# Reading an interface: a nanobody against a haloacid dehalogenase

The target was a haloacid dehalogenase from Ktedonobacterales: MTIRAILLDIGGVILLFDQAQYERDAQHGPVIPDFKRYERLNEAFVHFVRQLRPYYQTATICNGGSREALNRKFRLNELVDLMVFDEEEGISKPDARIYQRTLLRLEVQAEEAIFVDDKECNVEAARQLGLHAIHFRDTEQAISSIQALLSLST

The starting binder was a nanobody (VHH): ELQLVESGGGLVQAGGSLTVSCAASGFTSNILWIGWSRQAPGKERELVAMIGFLGIALYADTVEGRFTISRDNAKNTLYLQMNSLKPEDTAMYYCVARVRRKTGRKVTDYDYWGQGTQVTVSG

Modelled complex:
Amino acid sequence: MTIRAILLDIGGVILLFDQAQYERDAQHGPVIPDFKRYERLNEAFVHFVRQLRPYYQTATICNGGSREALNRKFRLNELVDLMVFDEEEGISKPDARIYQRTLLRLEVQAEEAIFVDDKECNVEAARQLGLHAIHFRDTEQAISSIQALLSLST
Amino acid sequence: ELQLVESGGGLVQAGGSLTVSCAASGFTSNILWIGWSRQAPGKERELVAMIGFLGIALYADTVEGRFTISRDNAKNTLYLQMNSLKPEDTAMYYCVARVRRKTGRKVTDYDYWGQGTQVTVSG
């Protein structure tokens, strides 16, 4: 088993929702809040991804995001080698074609890639294609799961 | 260029212990893993222990529980502590490192090997 690439969801993985600040602001609130203002970098996970980048290809597959907005606000183009967005591709997770297209651009086989996403349906679709899929539940669990897979890769 | 030099091999009685060392020099950035491979006469090479860039050690089933790999980063030295040695552990022990180079998105692996140090277990 040889891992060459790490594919990541953005929402719920690289970006986390600041539930506490949302709830504080919602107490003031006659206006429906812009949920994007509560997105924060998952700093521990981002730090880990930076450690992997010299050794692995890194990519994102994002449903519903804007390339320009995410790069302006969070500089995600500096974090990963490739960003894939459903609106640019015309297909979304969990459709097999978005995973397959991403793998083709990275020039890796499915079995050489880890995929991390907080949504079970996206994880299962990747797993059925042969990617090593990790369901993100929390940062420490996700990092430990990735490290376990990387330790078995020779 | 990465160079690996082993030392510490020798003759030891069955049940005994021995530590072999690997001194690494040259450019050592982007080492994916470094470890120990052994080859007995007439047998295929066997990777017996390795430690990855994240610091996690892995062992072959044939040596797990008896061998311990460790690294002293200040000395750029890799160690293999071998305990409860058996005659079947007799082999040439090679230090081996896999260097991964990433240029843009292209990833290429290169393996570097030392000259080896002989371990002979008698009895």
């Amino acid at each position: 088993m040889t891992i060459r690439a790490i594919l990541l969801d953005i929402g719920g993985v690289i970006l986390l929702f600041d539930q506490a600040q949302y709830e504080r602001d919602a107490q003031h609130g006659p206006v429906i809040p812009d949920f994007k203002r509560y997105e924060r970098l998952n700093e521990a996970f981002v730090h880990f991804v930076r450690q992997l980048r010299p050794y692995y290809q890194t990519a994102t597959i994002c449903n519903g995001g804007s390339r320009e907005a995410l790069n302006r606000k969070f500089r995600l183009n500096e974090l990963v080698d490739l960003m894939v967005f459903d609106e640019e591709e015309g297909i979304s997770k969990p459709d097999a074609r978005i995973y397959q297209r991403t793998l083709l651009r990275l020039e890796v086989q499915a079995e050489e890639a880890i995929f991390v996403d907080d949504k079970e349906c996206n994880v299962e679709a990747a797993r059925q294609l042969g990617l090593h899929a990790i369901h993100f539940r929390d940062t420490e669990q996700a990092i430990s799961s990735i490290q376990a897979l990387l330790s078995l890769s020779t | 260029e990465l160079q690996l030099v082993e030392s510490g091999g020798g003759l030891v009685q069955a049940g005994g212990s021995l530590t072999v060392s690997c001194a690494a020099s040259g450019f050592t950035s982007n080492i994916l893993w470094i470890g120990w491979s052994r080859q007995a006469p007439g047998k295929e090479r066997e990777l017996v222990a390795m430690i990855g860039f994240l610091g996690i050690a892995l062992y072959a089933d044939t040596v797990e529980g008896r061998f311990t790999i460790s690294r002293d980063n200040a000395k750029n030295t890799l160690y293999l502590q071998m305990n409860s040695l058996k005659p079947e552990d007799t082999a040439m022990y090679y230090c081996v490192a896999r260097v991964r180079r990433k240029t843009g998105r292209k990833v290429t692996d290169y393996d570097y090997w030392g000259q080896g140090t002989q371990v002979t277990v008698s009895g």

The site combined the target's C-terminal helix and tail, including Q147, S151 and T154, with a stretch running from helical F48 through the loop residues Y55 and Y56 to Q57. Target I3, R4 and D81 also took part. In the starting model, the binder's CDR1 and CDR2 supplied mostly hydrophobic packing, while CDR3 supplied hydrogen bonds and salt bridges. Residues are numbered sequentially along each chain, without an antibody numbering scheme.

All structures and changes in binding were computed, and none was checked by experiment. Each variant was built on and compared with the baseline, meaning the best design up to that point.

## 1. F53I

For F53I, predicted binding to the target was lower. In the starting design, F53 of CDR2 lay against target L52, Y55 and Y56. The isoleucine variant could not be placed reliably on the target, so its contacts were unknown. Isoleucine is hydrophobic too, but smaller and branched, and a flat ring may have fitted better beside the two tyrosines. The baseline kept F53.

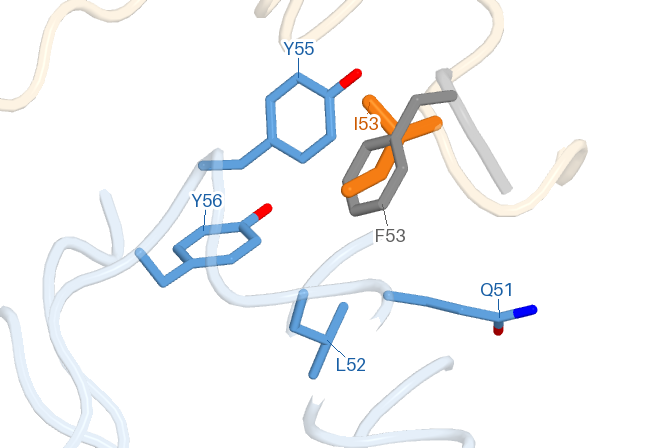
F53I is shown with the old side chain in gray, the new one in orange, and target Q51, L52, Y55 and Y56 in blue. Dashes in these pictures mark polar contacts in a single prediction; the discussion ignores those that don't recur across predictions.

## 2. K102M+D109W

The binder with K102M+D109W was predicted to underperform the baseline. Both CDR3 residues had formed salt bridges, K102 with target D81 and D109 with target R4. K102 had also rested against target Y56 and hydrogen-bonded to the backbone of target R53 and Y56, despite the nearby positive charge of R53.

The variant gave no trustworthy model of the complex. Two uncharged replacements could not have kept the salt bridges, a plausible cost, although their separate effects were unresolved. Neither was retained.

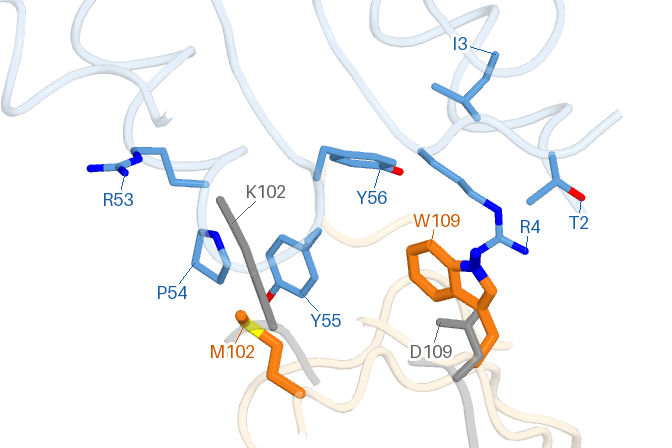
K102M+D109W is shown with target residues including R4, R53, Y55 and Y56.

## 3. D109R

With D109R, the binder ranked below the baseline in predicted binding. This mutation reversed the charge that had paired with target R4. No dependable pose emerged, but replacing an attraction with a likely repulsion between arginines would account for the result. D109 stayed.

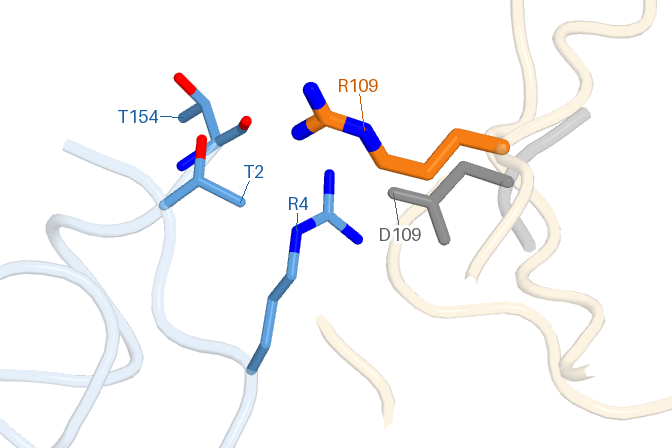
The D109R variant is laid onto the earlier design's pose, beside target T2, R4 and T154.

## 4. R100K

For R100K, computed binding fell. R100 in CDR3 had hydrogen-bonded to the backbone of target I3 and Y55 and leaned on Y55, while sitting near the like charge of target R4. How the lysine variant docked was uncertain. Since lysine preserved the charge, the result suggested a need for arginine's broad guanidinium group, which can donate hydrogen bonds in several directions. The baseline was unchanged.

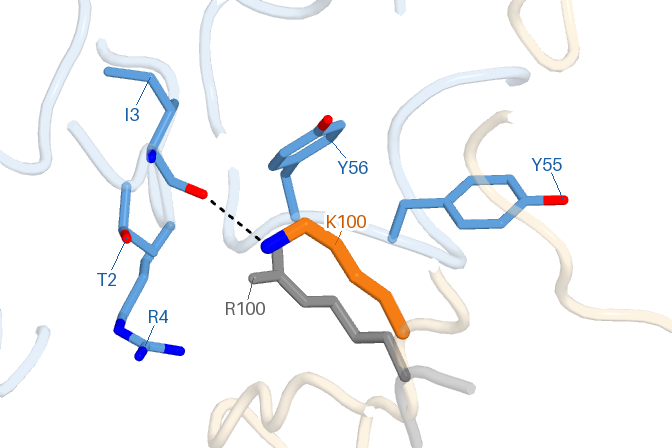
R100K is shown among target T2, I3, R4, Y55 and Y56.

## 5. N30F+R105K

The binder with N30F+R105K fell short of the baseline in the prediction. N30 in CDR1 had only grazed target P54 and Y55. Binder R105 in CDR3 had packed against target Q57 and D81 and hydrogen-bonded to the backbone of the target's own R105.

The new contacts could not be assigned with confidence. Phenylalanine might have crowded the edge of the site, or lysine might have fitted poorly near target Q57, but the pair did not distinguish these possibilities. Both mutations were dropped.

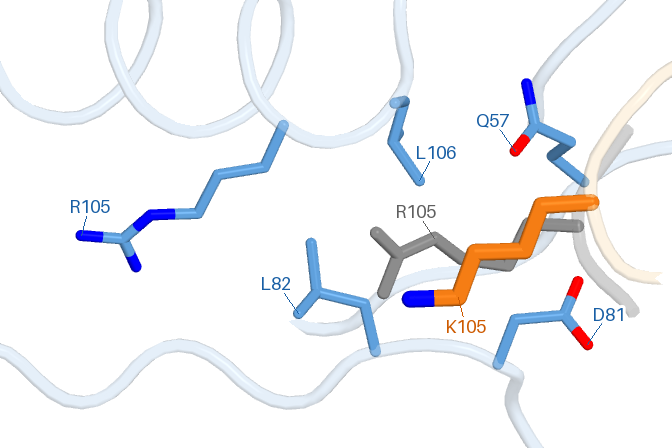
The binder's R105K mutation is shown with target Q57, D81, L82, R105 and L106.

## 6. R100V

With R100V, the design was expected to rank below the baseline as a binder. Valine's short, nonpolar side chain could not reproduce arginine's hydrogen bonds to the backbone of target I3 and Y55. Their loss was a reasonable explanation, though there was no reliable structure to check it against. R100 remained.

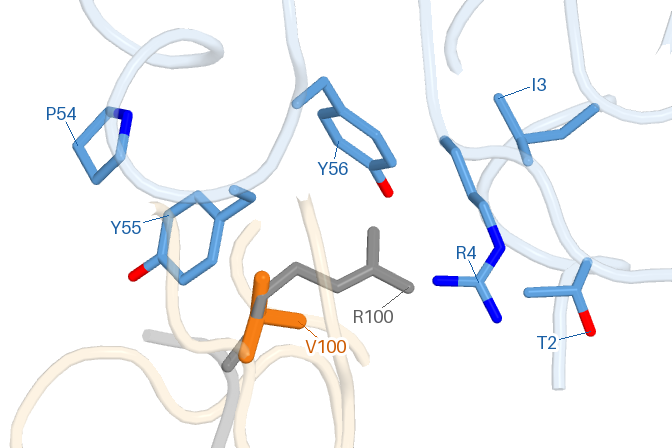
R100V is shown with target residues including I3, R4, Y55 and Y56.

## 7. R105L+V107L

For R105L+V107L, predicted binding was far higher. At binder position 105, leucine gave up the hydrogen bond to target R105 but still packed against target D81, and a backbone hydrogen bond replaced the packing with target Q57. Binder V107 had only brushed target R4, Y55 and Q57, whereas the longer L107 packed against R4 and Q57 and made a backbone hydrogen bond to R4. Elsewhere, binder K106 gained a salt bridge with target E107, and binder K102 lost its packing against target Y56.

Leucine side chains cannot form hydrogen bonds, so the new bonds suggested that the CDR3 main chain had settled more closely against the target. Neither mutation could be credited alone, and both entered the new baseline.

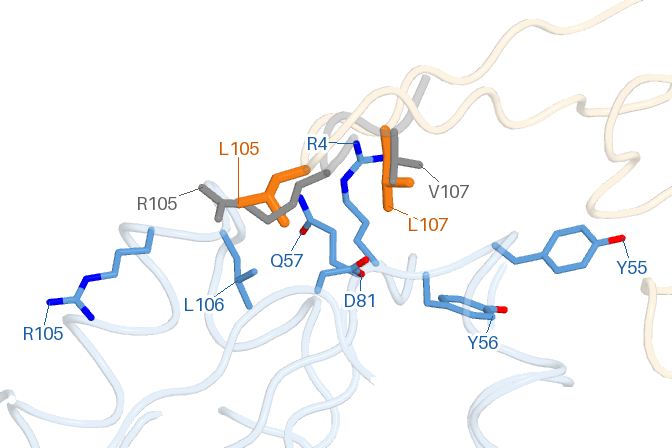
The binder's R105L+V107L mutations are shown with target residues including R4, Q57, D81 and R105.

## 8. K106R

The binder with K106R roughly matched the baseline in predicted binding. K106 in CDR3 had formed a salt bridge with target E107, while arginine made only a glancing contact there. The bridge therefore seemed to contribute little, as is common for charge pairs that compete with water. The baseline kept K106.

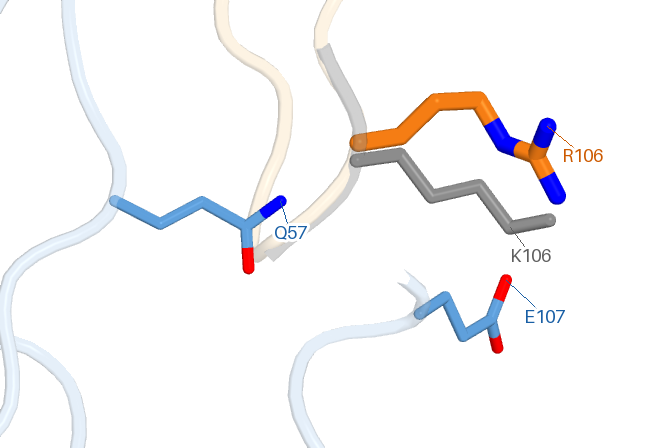
K106R is shown beside target Q57 and E107.

## 9. N30V+R98L

With N30V+R98L, the binder was computed to rank far below the baseline. N30 had made marginal contact with target Y55, and R98 in CDR3 had hydrogen-bonded to the backbone of target T154. The variant had no well-defined placement. Leucine may have been unsuited to the polar end of the target chain, or the branched valine may have disturbed CDR1, but the contacts did not explain so large a drop. Neither mutation was carried forward.

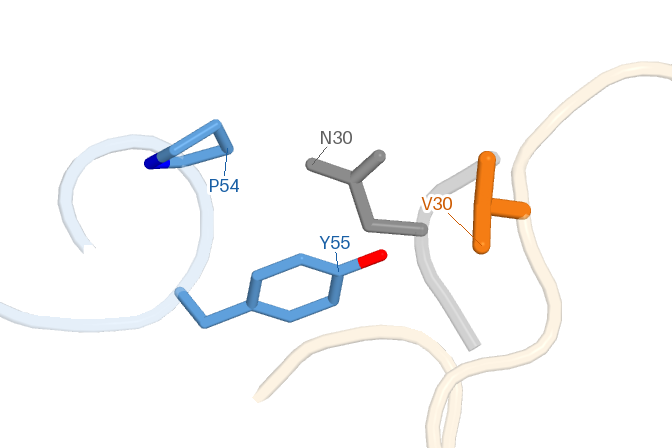
N30V is shown near target P54 and Y55, with the variant laid onto the earlier design's pose.

## 10. R98K

For R98K, modelled binding was higher. Arginine's hydrogen bond to the backbone of target T154 gave way to a faint contact between lysine and that residue, and binder K106 lost its salt bridge with target E107. These losses did not explain the improvement. A slimmer side chain of the same charge may simply have been easier to accommodate. K98 joined L105 and L107 in the baseline.

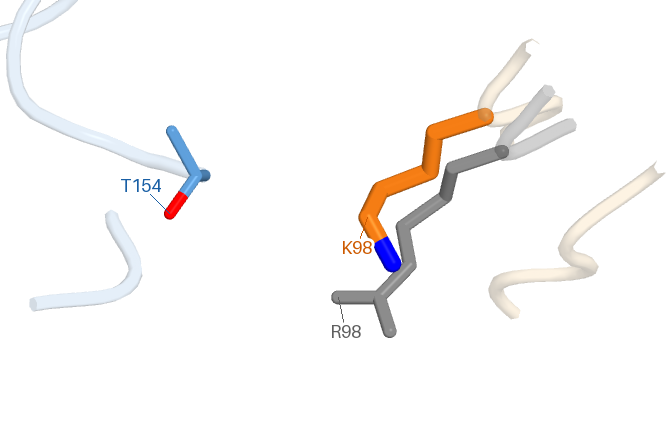
R98K is shown next to target T154.

## 11. L32R

The binder with L32R was predicted to underperform the baseline by a wide margin. L32 in CDR1 had rested against target Y55, a natural pairing of an aliphatic side chain with an aromatic one. The arginine variant yielded no credible pose. A long, charged group was probably a poor match for this hydrophobic contact, and L32 was retained.

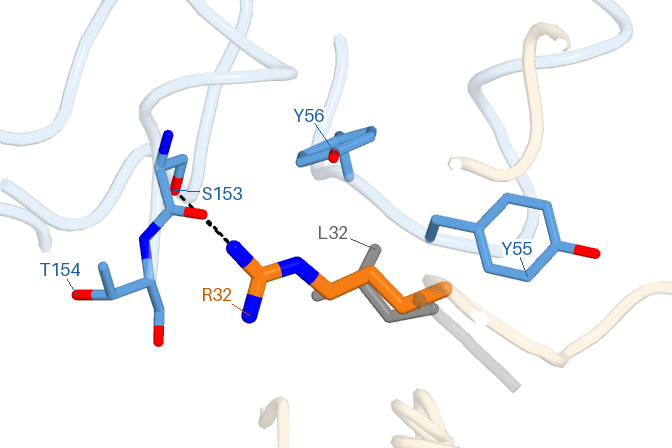
L32R is shown with target Y55, Y56, S153 and T154.

## 12. L32Q

With L32Q, the binder ranked far below the baseline in the prediction. Glutamine preserved the packing against target Y55 and added a hydrogen bond to target Y56. Binder K98 also gained a hydrogen bond to the backbone of target T154, while binder I56 lost its packing against target Q147.

Added hydrogen bonds need not help, because polar groups must shed water to form them. Taken with L32R, this result suggested that position 32 favored a nonpolar side chain. The baseline stood.

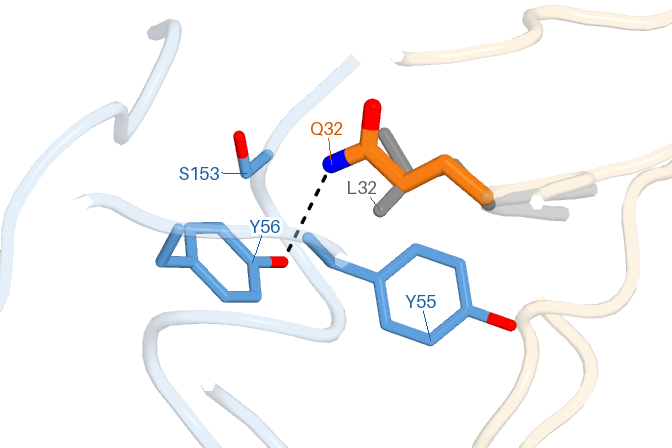
L32Q is shown beside target Y55, Y56 and S153.

## 13. L58N

For L58N, predicted binding rose. L58 in CDR2 had packed against target S151, and asparagine kept that contact while adding a hydrogen bond to the S151 backbone. Binder W33 and K98 also came to pack against target T154. Backbone groups near a helix end often lack partners within the helix, so a small amide plausibly suited this spot better than leucine. N58 became part of the baseline.

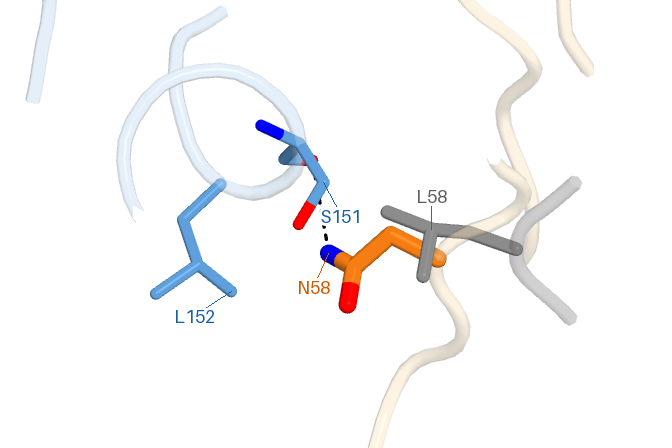
L58N is shown with target S151 and L152.

## 14. R100M

The binder with R100M trailed the baseline in computed binding. Methionine still lay against target Y55 but lost the hydrogen bonds to the backbone of target I3 and Y55. Binder L107 gained packing with target Y56, and binder N58 lost its packing with target S151. Lysine had offered charge, and valine and methionine nonpolar surface, yet none replaced arginine, which pointed to the hydrogen-bonding geometry of its guanidinium group. R100 was kept.

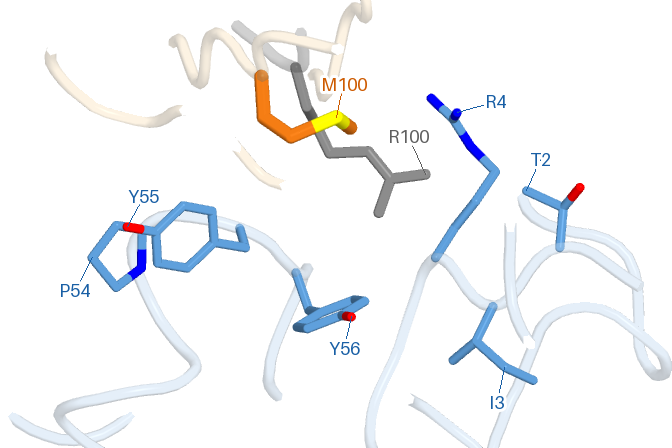
R100M is shown among target residues including I3, R4, Y55 and Y56.

## 15. W33G

With W33G, the design was predicted to rank below the baseline as a binder. W33 in CDR1 had packed against target T154, which glycine scarcely reached. Binder M50 picked up contact with T154, apparently without making up the difference. Removing the large ring probably cost packing and may also have loosened the loop. The mutation was not adopted.

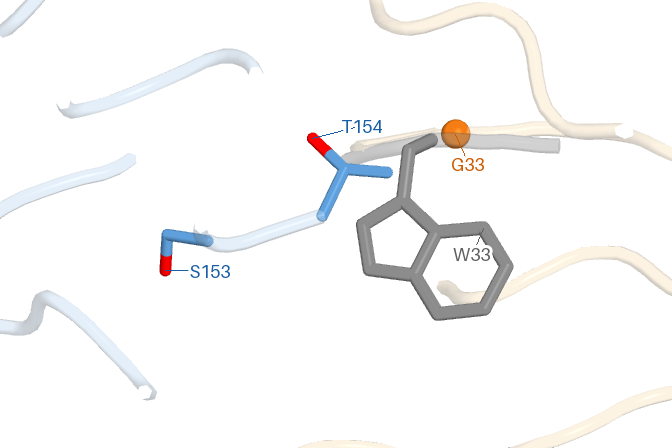
W33G is shown near target S153 and T154.

## The resulting design

The best design overall carried L58N+R98K+R105L+V107L. Its predicted binding was far better than that of the starting design, and its interface was modelled with confidence.

Its sequence was: ELQLVESGGGLVQAGGSLTVSCAASGFTSNILWIGWSRQAPGKERELVAMIGFLGIANYADTVEGRFTISRDNAKNTLYLQMNSLKPEDTAMYYCVAKVRRKTGLKLTDYDYWGQGTQVTVSG

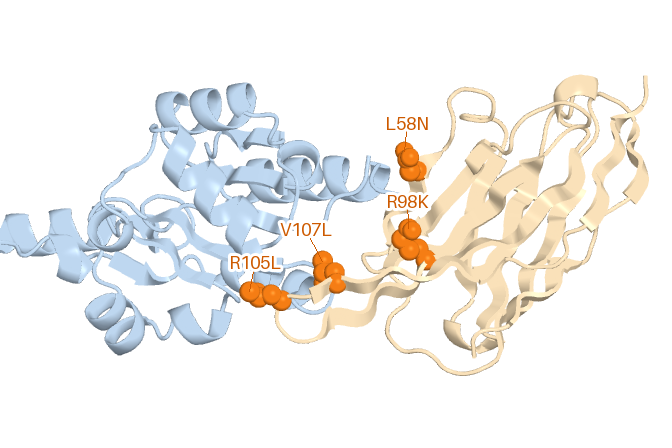
The whole final complex is shown with the target in pale blue, the binder in pale orange, and the side chains that differ from the start as orange spheres.

## What this target wanted from a binder

Against target Y55 and Y56, the predictions favored hydrophobic packing, with leucine at binder position 32 and an aromatic ring at 53. In CDR3, they favored arginine at 100 for bonding to the target backbone, and K102 and D109 opposite target D81 and R4, although K102 was changed only in a pair. Leucines at binder positions 105 and 107 together brought a large predicted gain, while 106 accepted either lysine or arginine.

At the target's C-terminal end, the predictions favored a small hydrogen-bonding amide at binder position 58, lysine over arginine at 98, and the bulk of tryptophan at 33. They argued against polar or charged residues at binder position 32, removal of the rings at 33 or 53, charge reversal at 109, and replacements for R100 that kept only its charge or its packing.